The binder, a nanobody, covered a surface of an EVE domain-containing protein made mostly of loops, with short stretches of strand and a little helix. This surface combined aromatic and small aliphatic side chains, charges of both signs, and backbone groups available for hydrogen bonding.

Target sequence: MPNYWLLKTEPTVYSFADLVREGRTVWDGVSNNVALKHMREMRSGDEALIYHTGDERQAVGLAQVVSDPYPDPKQSDPRLIVVDVVPLRALPHPVSLNDIKADPFFADFALVRQGRLSVVPVSAAQWERLLAMAEGRG

Starting nanobody: QVQLVESGGGLVQPGGSLRLSCAASGFTISDYDMIWVRQAPGKGPEWIAYIKPSGTIARDDSTKGRFTISRDNAKNTLYLQMTSLKPEDTALYYCARAGKALDYEIYRGPGTQVTVSS

A model of the two together, with the target as the first chain:
């Protein structure tokens, strides 16, 4: 079973549409120690929601992790870990932070509890419910 | 070793202009998404403008077209032209290589202070 993640980005800088256009990218720019711990737990085959911050505040697309974690070759500090990701598909309906916060199921979800965390672990149960929301099934 | 060093900040009167520079070394700025960010005292970081390798730019609406990002590839230098400055523009301004996660600590310079005061 793959692990599931949520990856935050500012869409005016890098969006899910940018990921679709590029076809594959190195997910970089992570330096928070908790987020780096999560990056080191990723494995090729894991799946991620791409979440747009700023004014949008919503999950918008699915991506797949296609590498194990490795040191960013563009940085001298080996603690700075990256993975490669590819786009899978846009969500039929974006899933907003407001809708997630309104659902008691997500009371313990790290997206709700740790608002500044840019790499968020998602449990299998949370993942299933987020995808159901994206399909309009709640 | 990757380095970004900002300059051109200082004290300026309202309505004035400044040109900030960001000298890059250890990498070619035209190969990366580059961004200017500011942080006022007691506030979180605020995106100003970015430029893609293609030359495509975007600006945050909050500056209402008063700030313009550019680069000089021959000098490996990024610029922010600031005009019609207001007291609310007072902040530490820094350039960064934009990453996807946007934890700026690993891809930014130390910044240059801009103070707009009468």
């Amino acid at each position: 079973m793959p692990n599931y993640w949520l990856l935050k980005t500012e869409p005016t800088v890098y969006s899910f549409a940018d990921l679709v256009r590029e076809g594959r990218t190195v997910w970089d720019g992570v330096s928070n120690n908790v987020a780096l711990k999560h990056m080191r737990e990723m494995r090729s085959g894991d799946e991620a929601l791409i979440y747009h911050t700023g004014d949008e505040r919503q999950a918008v697309g699915l991506a797949q992790v296609v590498s194990d974690p490795y040191p960013d070759p563009k940085q001298s500090d080996p603690r700075l870990i990256v993975v490669d990701v590819v786009p899978l598909r846009a969500l039929p309906h974006p899933v907003s932070l407001n809708d997630i916060k309104a659902d008691p199921f997500f009371a313990d979800f790290a997206l709700v509890r740790q608002g500044r965390l840019s790499v968020v672990p998602v449990s299998a149960a949370q993942w299933e419910r987020l995808l159901a929301m994206a399909e309009g099934r709640g | 070793q990757v380095q970004l060093v900002e300059s051109g900040g200082g004290l300026v009167q309202p309505g004035g202009s400044l040109r900030l520079s960001c000298a890059a070394s250890g990498f070619t700025i035209s190969d990366y998404d580059m961004i200017w960010v500011r942080q006022a005292p007691g506030k979180g970081p605020e995106w100003i403008a970015y430029i893609k390798p293609s030359g495509t730019i975007a600006r945050d609406d909050s500056t209402k077209g008063r700030f313009t990002i550019s680069r000089d590839n021959a000098k490996n230098t990024l610029y922010l032209q600031m005009t019609s400055l207001k007291p609310e523009d007072t902040a530490l301004y820094y350039c960064a290589r934009a990453g996807k996660a946007l934890d700026y600590e690993i891809y930014r310079g130390p910044g240059t202070q801009v103070t707009v005061s009468s």

Residues are numbered sequentially along each chain, not by an antibody scheme. At the start, the nanobody's CDR3 ran along target residues 25 to 32, its W47 and Y50 covered target V13, and its Y32 and Y107 met target K74 and Q75. All structures and outcomes described here were computed, and none was measured in an experiment.

## Variant 1: G99E

G99E, in CDR3, decreased predicted affinity relative to the starting design. The glycine had only grazed target D28 and G29, and the variant could not be placed reliably on the target. Glutamate may have been too bulky here, or been repelled by target D28.

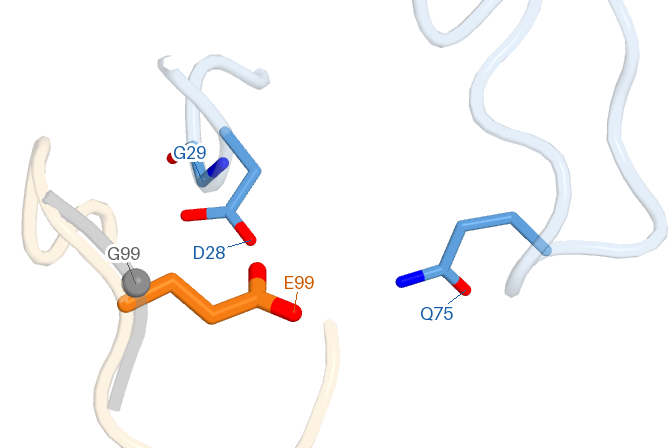
G99E beside target D28, G29 and Q75, with the old side chain in gray, the new one in orange and target residues in blue. In every panel, a dashed line is a polar contact in that particular model; only those that persist from model to model count as bonds in the text.

## Variant 2: K100H + A101N

The CDR3 pair K100H + A101N underperformed in silico. Binder K100 had lain against target Y14, T25 and W27, hydrogen-bonded to T25 and the V26 backbone, and formed a salt bridge with D28. Its neighbor A101 had paired with the backbone of target D28. No dependable binding geometry emerged. Histidine, shorter and mostly neutral, probably replaced lysine poorly, although the asparagine could also have contributed.

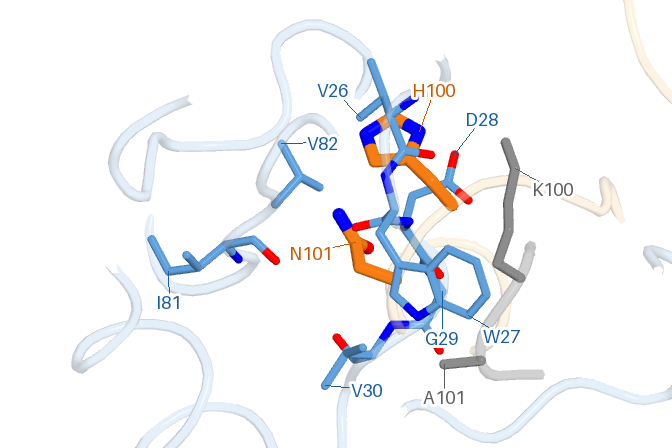
K100H + A101N overlaid on the earlier design's pose, near target W27, D28 and V30.

## Variant 3: Y32L + K100D

With Y32L + K100D, computed binding went down. The variant, whose placement was uncertain, gave up both the CDR1 ring resting on target K74 and the lysine paired with target D28. Setting one aspartate against another was a plausible cause, but the two mutations were not separated.

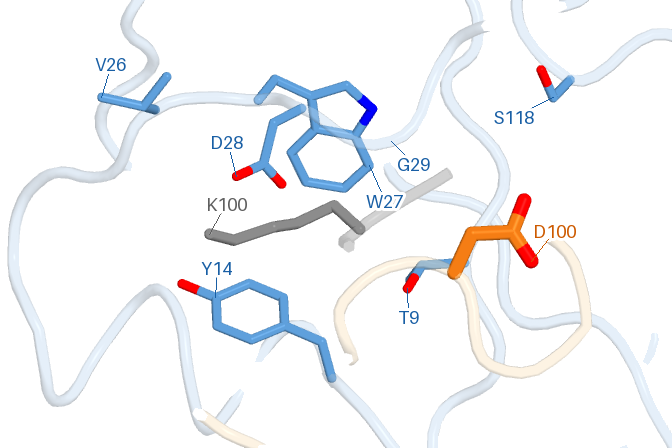
K100D superimposed on the earlier design's pose, among target Y14, W27 and D28.

## Variant 4: G99H + A101Y

G99H + A101Y was predicted to diminish binding. Both original residues were small and lay along target residues 28 to 30, with the alanine fitted against G29 and V30. Two rings may have prevented so close an approach, though the model gave no trustworthy arrangement to confirm this.

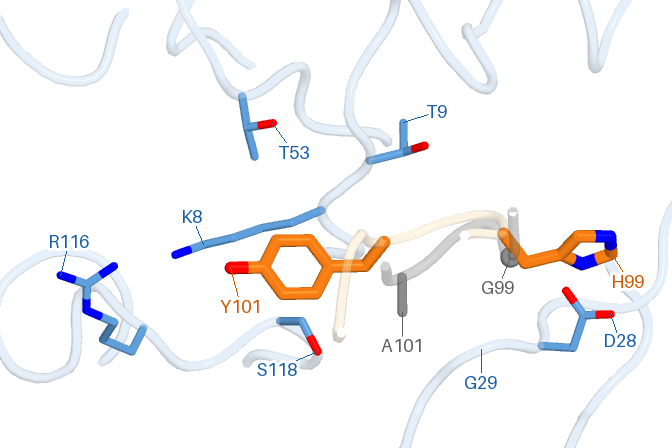
G99H + A101Y with target K8, T9, D28 and G29.

## Variant 5: D33I

D33I, in CDR1, left predicted affinity essentially unchanged. The aspartate had only brushed target V13, whereas isoleucine settled against it. Pairing two aliphatic side chains was chemically reasonable, but the added contact brought no clear gain, and the starting design remained the current lead.

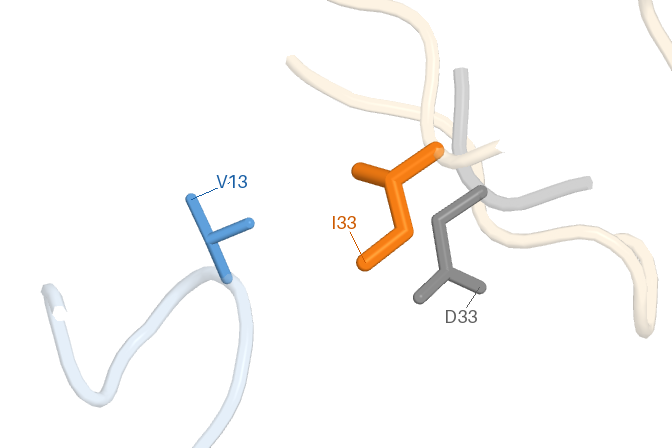
D33I next to target V13.

## Variant 6: Y32A

Y32A increased predicted affinity, and this variant became the current lead. The tyrosine had leaned on target K74, while alanine made no lasting contact. Elsewhere, binder D103 gained a backbone hydrogen bond to target S31. Removing the CDR1 ring may have let CDR3 settle more favorably, which would mean that the tyrosine's contact had cost more than it contributed.

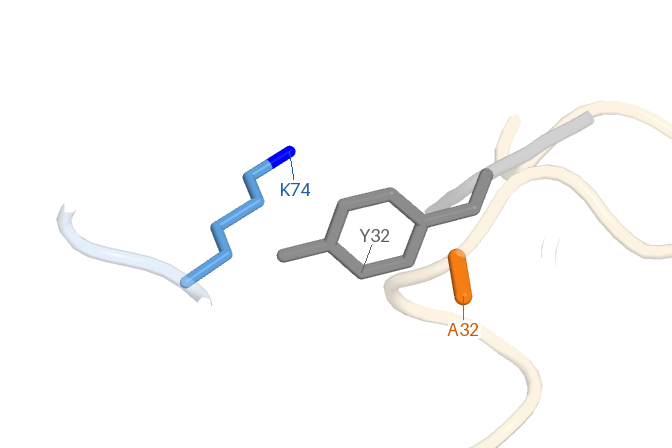
Y32A next to target K74.

## Variant 7: G99K + Y107N

The modelled interface deteriorated with G99K + Y107N. Binder G99 had lightly touched target V13, D28 and G29, and binder Y107 had rested on target Q75; the new contacts could not be established. Acidic, aromatic and basic replacements of the glycine had now all accompanied losses, suggesting a need for little bulk or a flexible backbone, though only glutamate was tried alone.

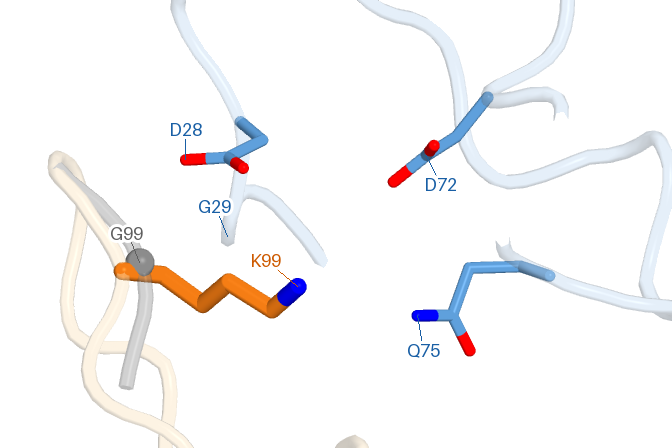
G99K among target D28, G29, D72 and Q75.

## Variant 8: K100S

K100S sharply decreased predicted affinity. This single mutation isolated the lysine's importance, and it left the nanobody without a well-defined position. Serine presumably offered too little hydrocarbon to cover target Y14 and W27, and it had no charge to pair with target D28.

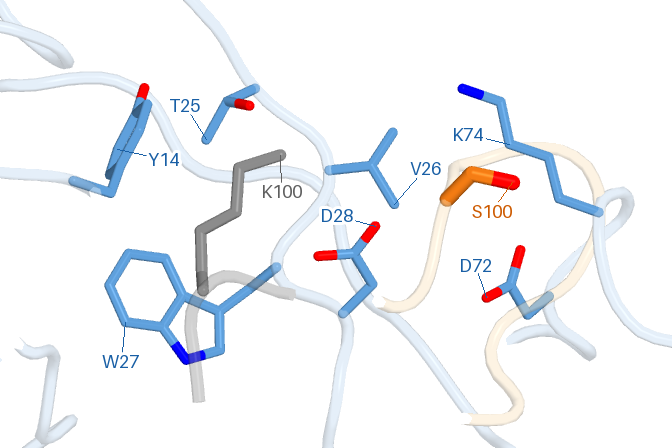
K100S overlaid on the earlier design's pose, with target Y14, T25, W27 and D28.

## Variant 9: A101Y + I106L

A101Y + I106L underperformed by a wide margin in silico. Binder A101 had fitted against target G29 and V30, and binder I106 against target S31 and L80. No reliable complex was obtained. The tyrosine was the likelier cause, being much the larger change at a site of backbone pairing, but a cost from leucine's different branching could not be excluded.

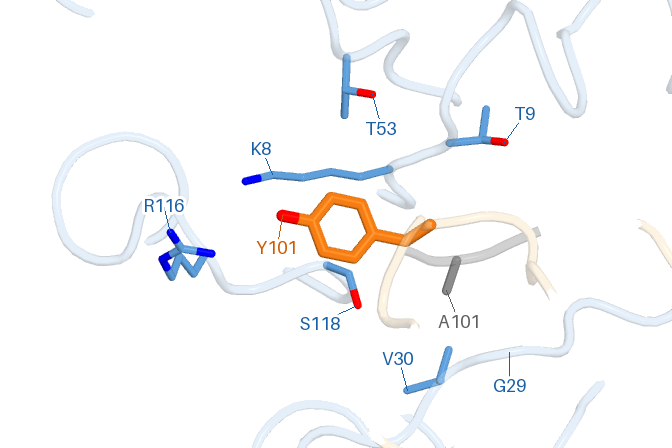
A101Y with target K8, T9, G29 and V30.

## Variant 10: A32Q + T56K

A32Q + T56K was predicted to boost binding, and both mutations were carried into the current lead. Neither old residue had made a persistent contact. The new Q32 just reached target K74 and Q75, while K56, in CDR2, sat near the similarly charged target R21. Binder D103 also lost its recently gained backbone hydrogen bond to target S31. These contacts did not explain the improvement, and neither mutation could be credited alone.

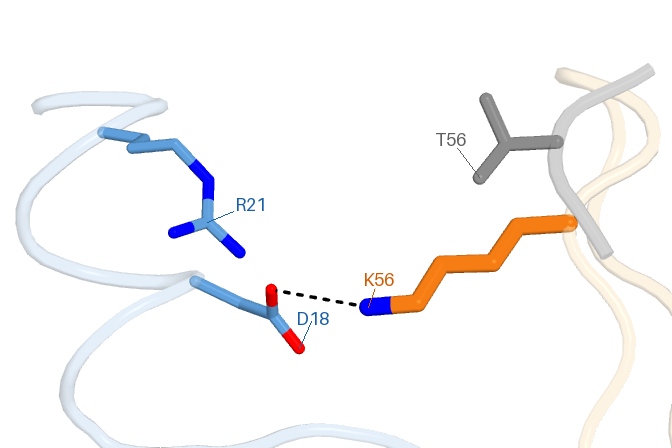
T56K near target D18 and R21.

## Variant 11: D31S + D103I

Computed binding fell steeply with D31S + D103I. Binder D31 had only skimmed target K74, but binder D103 had hydrogen-bonded to target S118 and to the backbone of G29, S31 and N32. An isoleucine side chain cannot form hydrogen bonds, which offered one explanation. With two mutations and no settled geometry, however, the result did not show that aspartate was required.

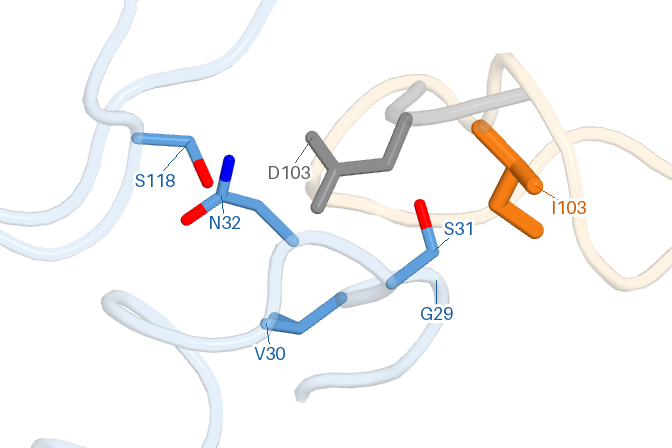
D103I beside target G29, S31, N32 and S118.

## Variant 12: Q32W

Predicted affinity decreased with Q32W. Tryptophan lay against target K74 and Q75 more fully than glutamine had, but binder I106 lost contact with target L80. Together with the earlier gain from removing tyrosine, this suggested that a large ring at binder position 32 made local contact at the expense of the fit of CDR3.

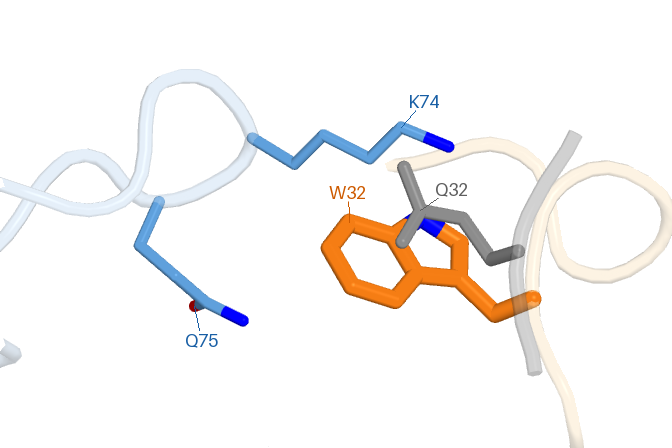
Q32W beside target K74 and Q75.

## Variant 13: K100N

K100N was predicted to diminish binding greatly. Asparagine can form hydrogen bonds, but it lacks the long chain that had lain on target Y14 and W27 and the charge that had met target D28. As with serine, no credible binding mode emerged, so polarity alone appeared insufficient at this site.

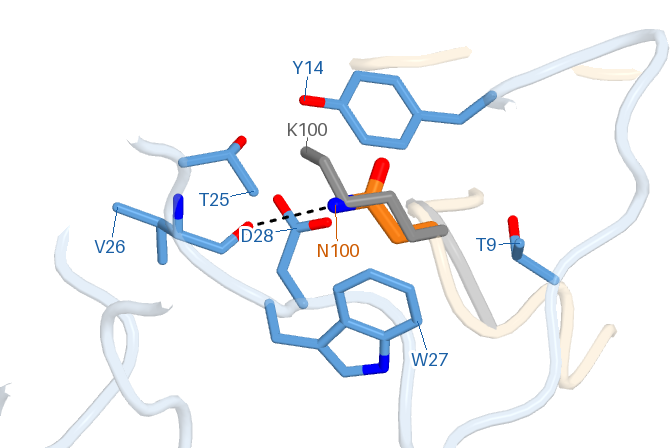
K100N among target Y14, T25, W27 and D28.

## Variant 14: L102G + D103V

With L102G + D103V, the modelled interface improved greatly, and the variant became the current lead. Binder L102 had covered target E10 and V13; glycine instead formed the backbone hydrogen bond with target G29 previously made by binder D103. The new V103 had just a backbone hydrogen bond to target S31 in place of the aspartate's polar network.

The unmutated binder Y104 now lay against target G29 and hydrogen-bonded to its backbone and to target D72, while binder I106 left target L80. Glycine's flexibility may have let CDR3 rearrange and bring the tyrosine into play, although neither mutation was tested alone.

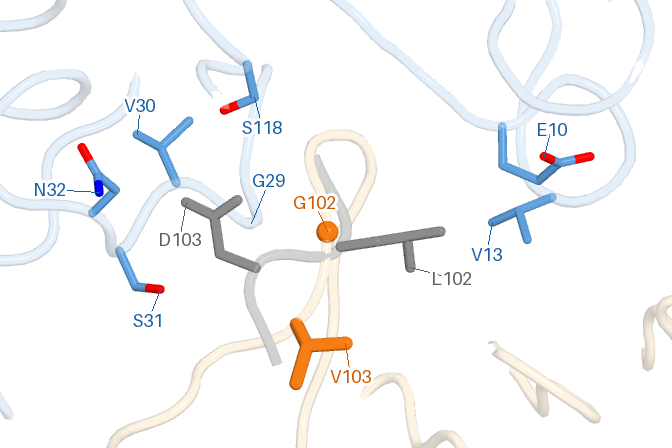
L102G + D103V with target E10, V13, G29 and S31.

## Variant 15: G102S

G102S sent computed binding far down. The glycine had paired with the backbone of target G29, and with serine the complex could no longer be modelled with confidence. So large an effect from so small an addition suggested that the rearranged loop needed either glycine's unusual backbone angles or its lack of a side chain.

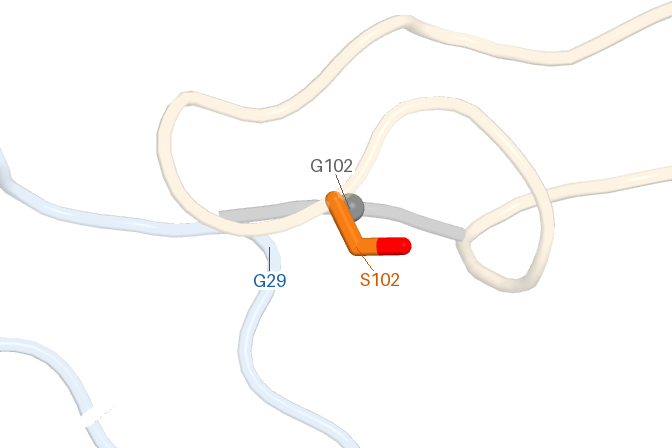
G102S next to target G29.

## Variant 16: K100V

K100V underperformed the current lead in silico. Valine kept the backbone hydrogen bonds to target T9 and D28 and still touched Y14 and W27, but lost the salt bridge and the bonds to T25 and V26. Binder A101 shifted from target G29 and V30 to W27, and binder G102 lost its bond to target G29. Nonpolar contact thus appeared to preserve part of lysine's role in this background, without replacing its charged tip.

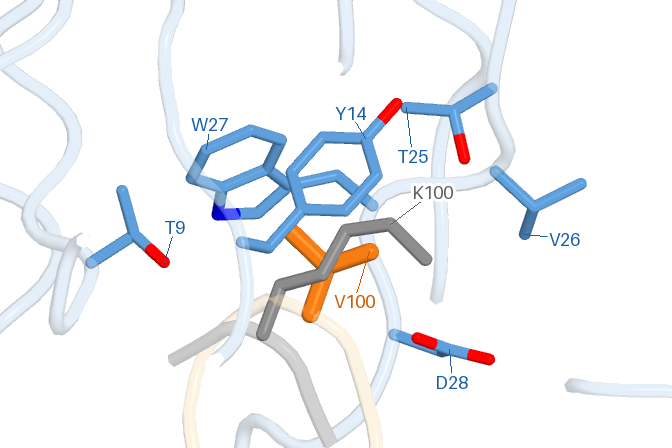
K100V among target T9, Y14, W27 and D28.

## Variant 17: D33S + Y104K

The modelled interface deteriorated severely with D33S + Y104K. Binder Y104 had contacted target G29, D72, Q75 and L80, whereas lysine scarcely reached G29. The nanobody shifted, its S33 bonding to the backbone of target V13 and its K52 meeting target P11, T12 and D18. Meanwhile, binder Q32 lost the hydrogen bonds it had by then formed with target K74 and Q75, and binder W47 left target E10. Loss of the tyrosine probably outweighed the new contacts, though its effect was not isolated.

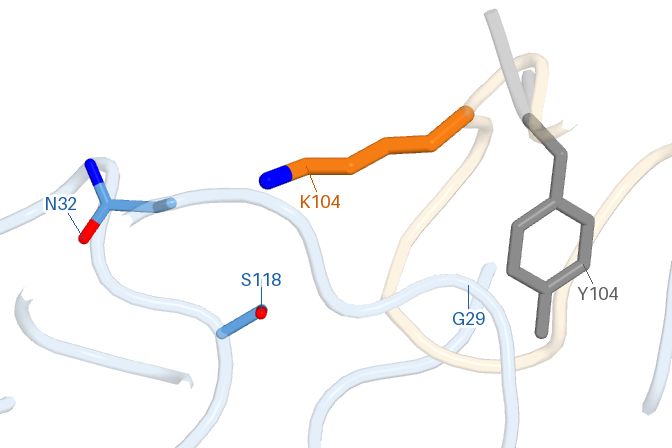
Y104K near target G29, N32 and S118, with the old binder overlaid on the new pose.

## Variant 18: Q32H + A58N

Q32H + A58N produced a large decrease in predicted affinity. Binder Q32 had hydrogen-bonded to target Q75 and the K74 backbone, and A58, in CDR2, had rested on target V13. Histidine may have missed those bonds, or asparagine may have suited the nonpolar valine poorly. The variant's placement was too uncertain to distinguish these possibilities.

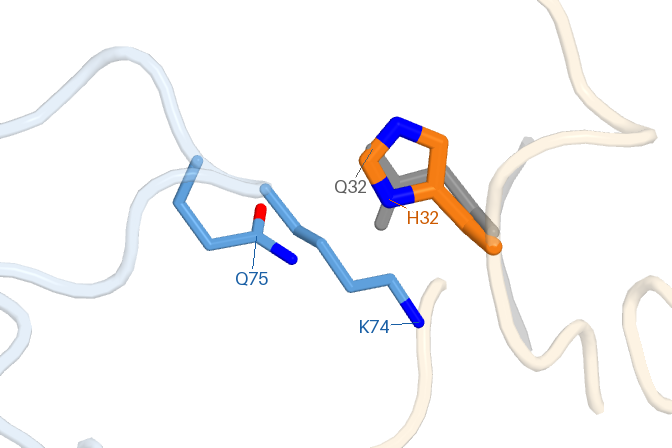
Q32H superimposed on the earlier design's pose, beside target K74 and Q75.

## The resulting design and the target's preferences

The best design was variant 14, which carried Y32Q + T56K + L102G + D103V relative to the starting nanobody and far outperformed it in silico.

Final nanobody: QVQLVESGGGLVQPGGSLRLSCAASGFTISDQDMIWVRQAPGKGPEWIAYIKPSGKIARDDSTKGRFTISRDNAKNTLYLQMTSLKPEDTALYYCARAGKAGVYEIYRGPGTQVTVSS

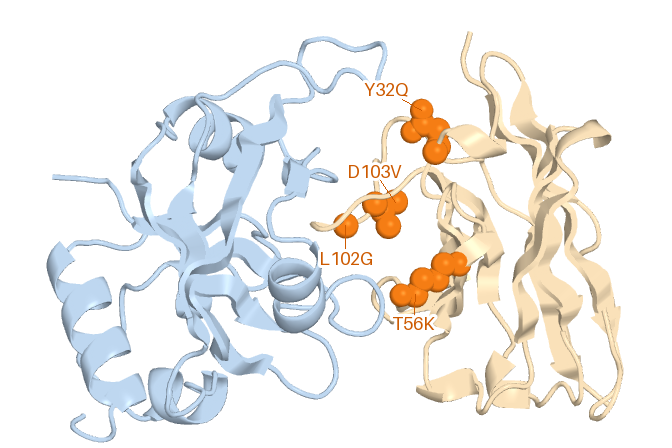
The whole final complex, with the target in pale blue, the binder in pale orange and the side chains that differ from the start as orange spheres.

The predictions favored a CDR3 that paired its backbone with target D28 and G29, held by a substantial side chain on either side. Lysine at binder position 100 supplied a long chain for target Y14 and W27 and a positive tip for target D28, and every variant replacing it fared worse. Tyrosine at 104 supplied a ring for target G29, Q75 and L80 and a hydrogen bond to D72. Around these two, the favored binder residues were small: glycine at 99, alanine at 101, and glycine at 102 in company with valine at 103.

At the edges, the best model covered target V13 with binder W47, Y50 and A58, and used a flexible, polar Q32 to reach target K74 and Q75; the contribution of binder K56 remained unresolved. The predictions argued against large rings at binder position 32, added bulk at 99, 101 or the glycine at 102, and giving up either the lysine at 100 or the tyrosine at 104.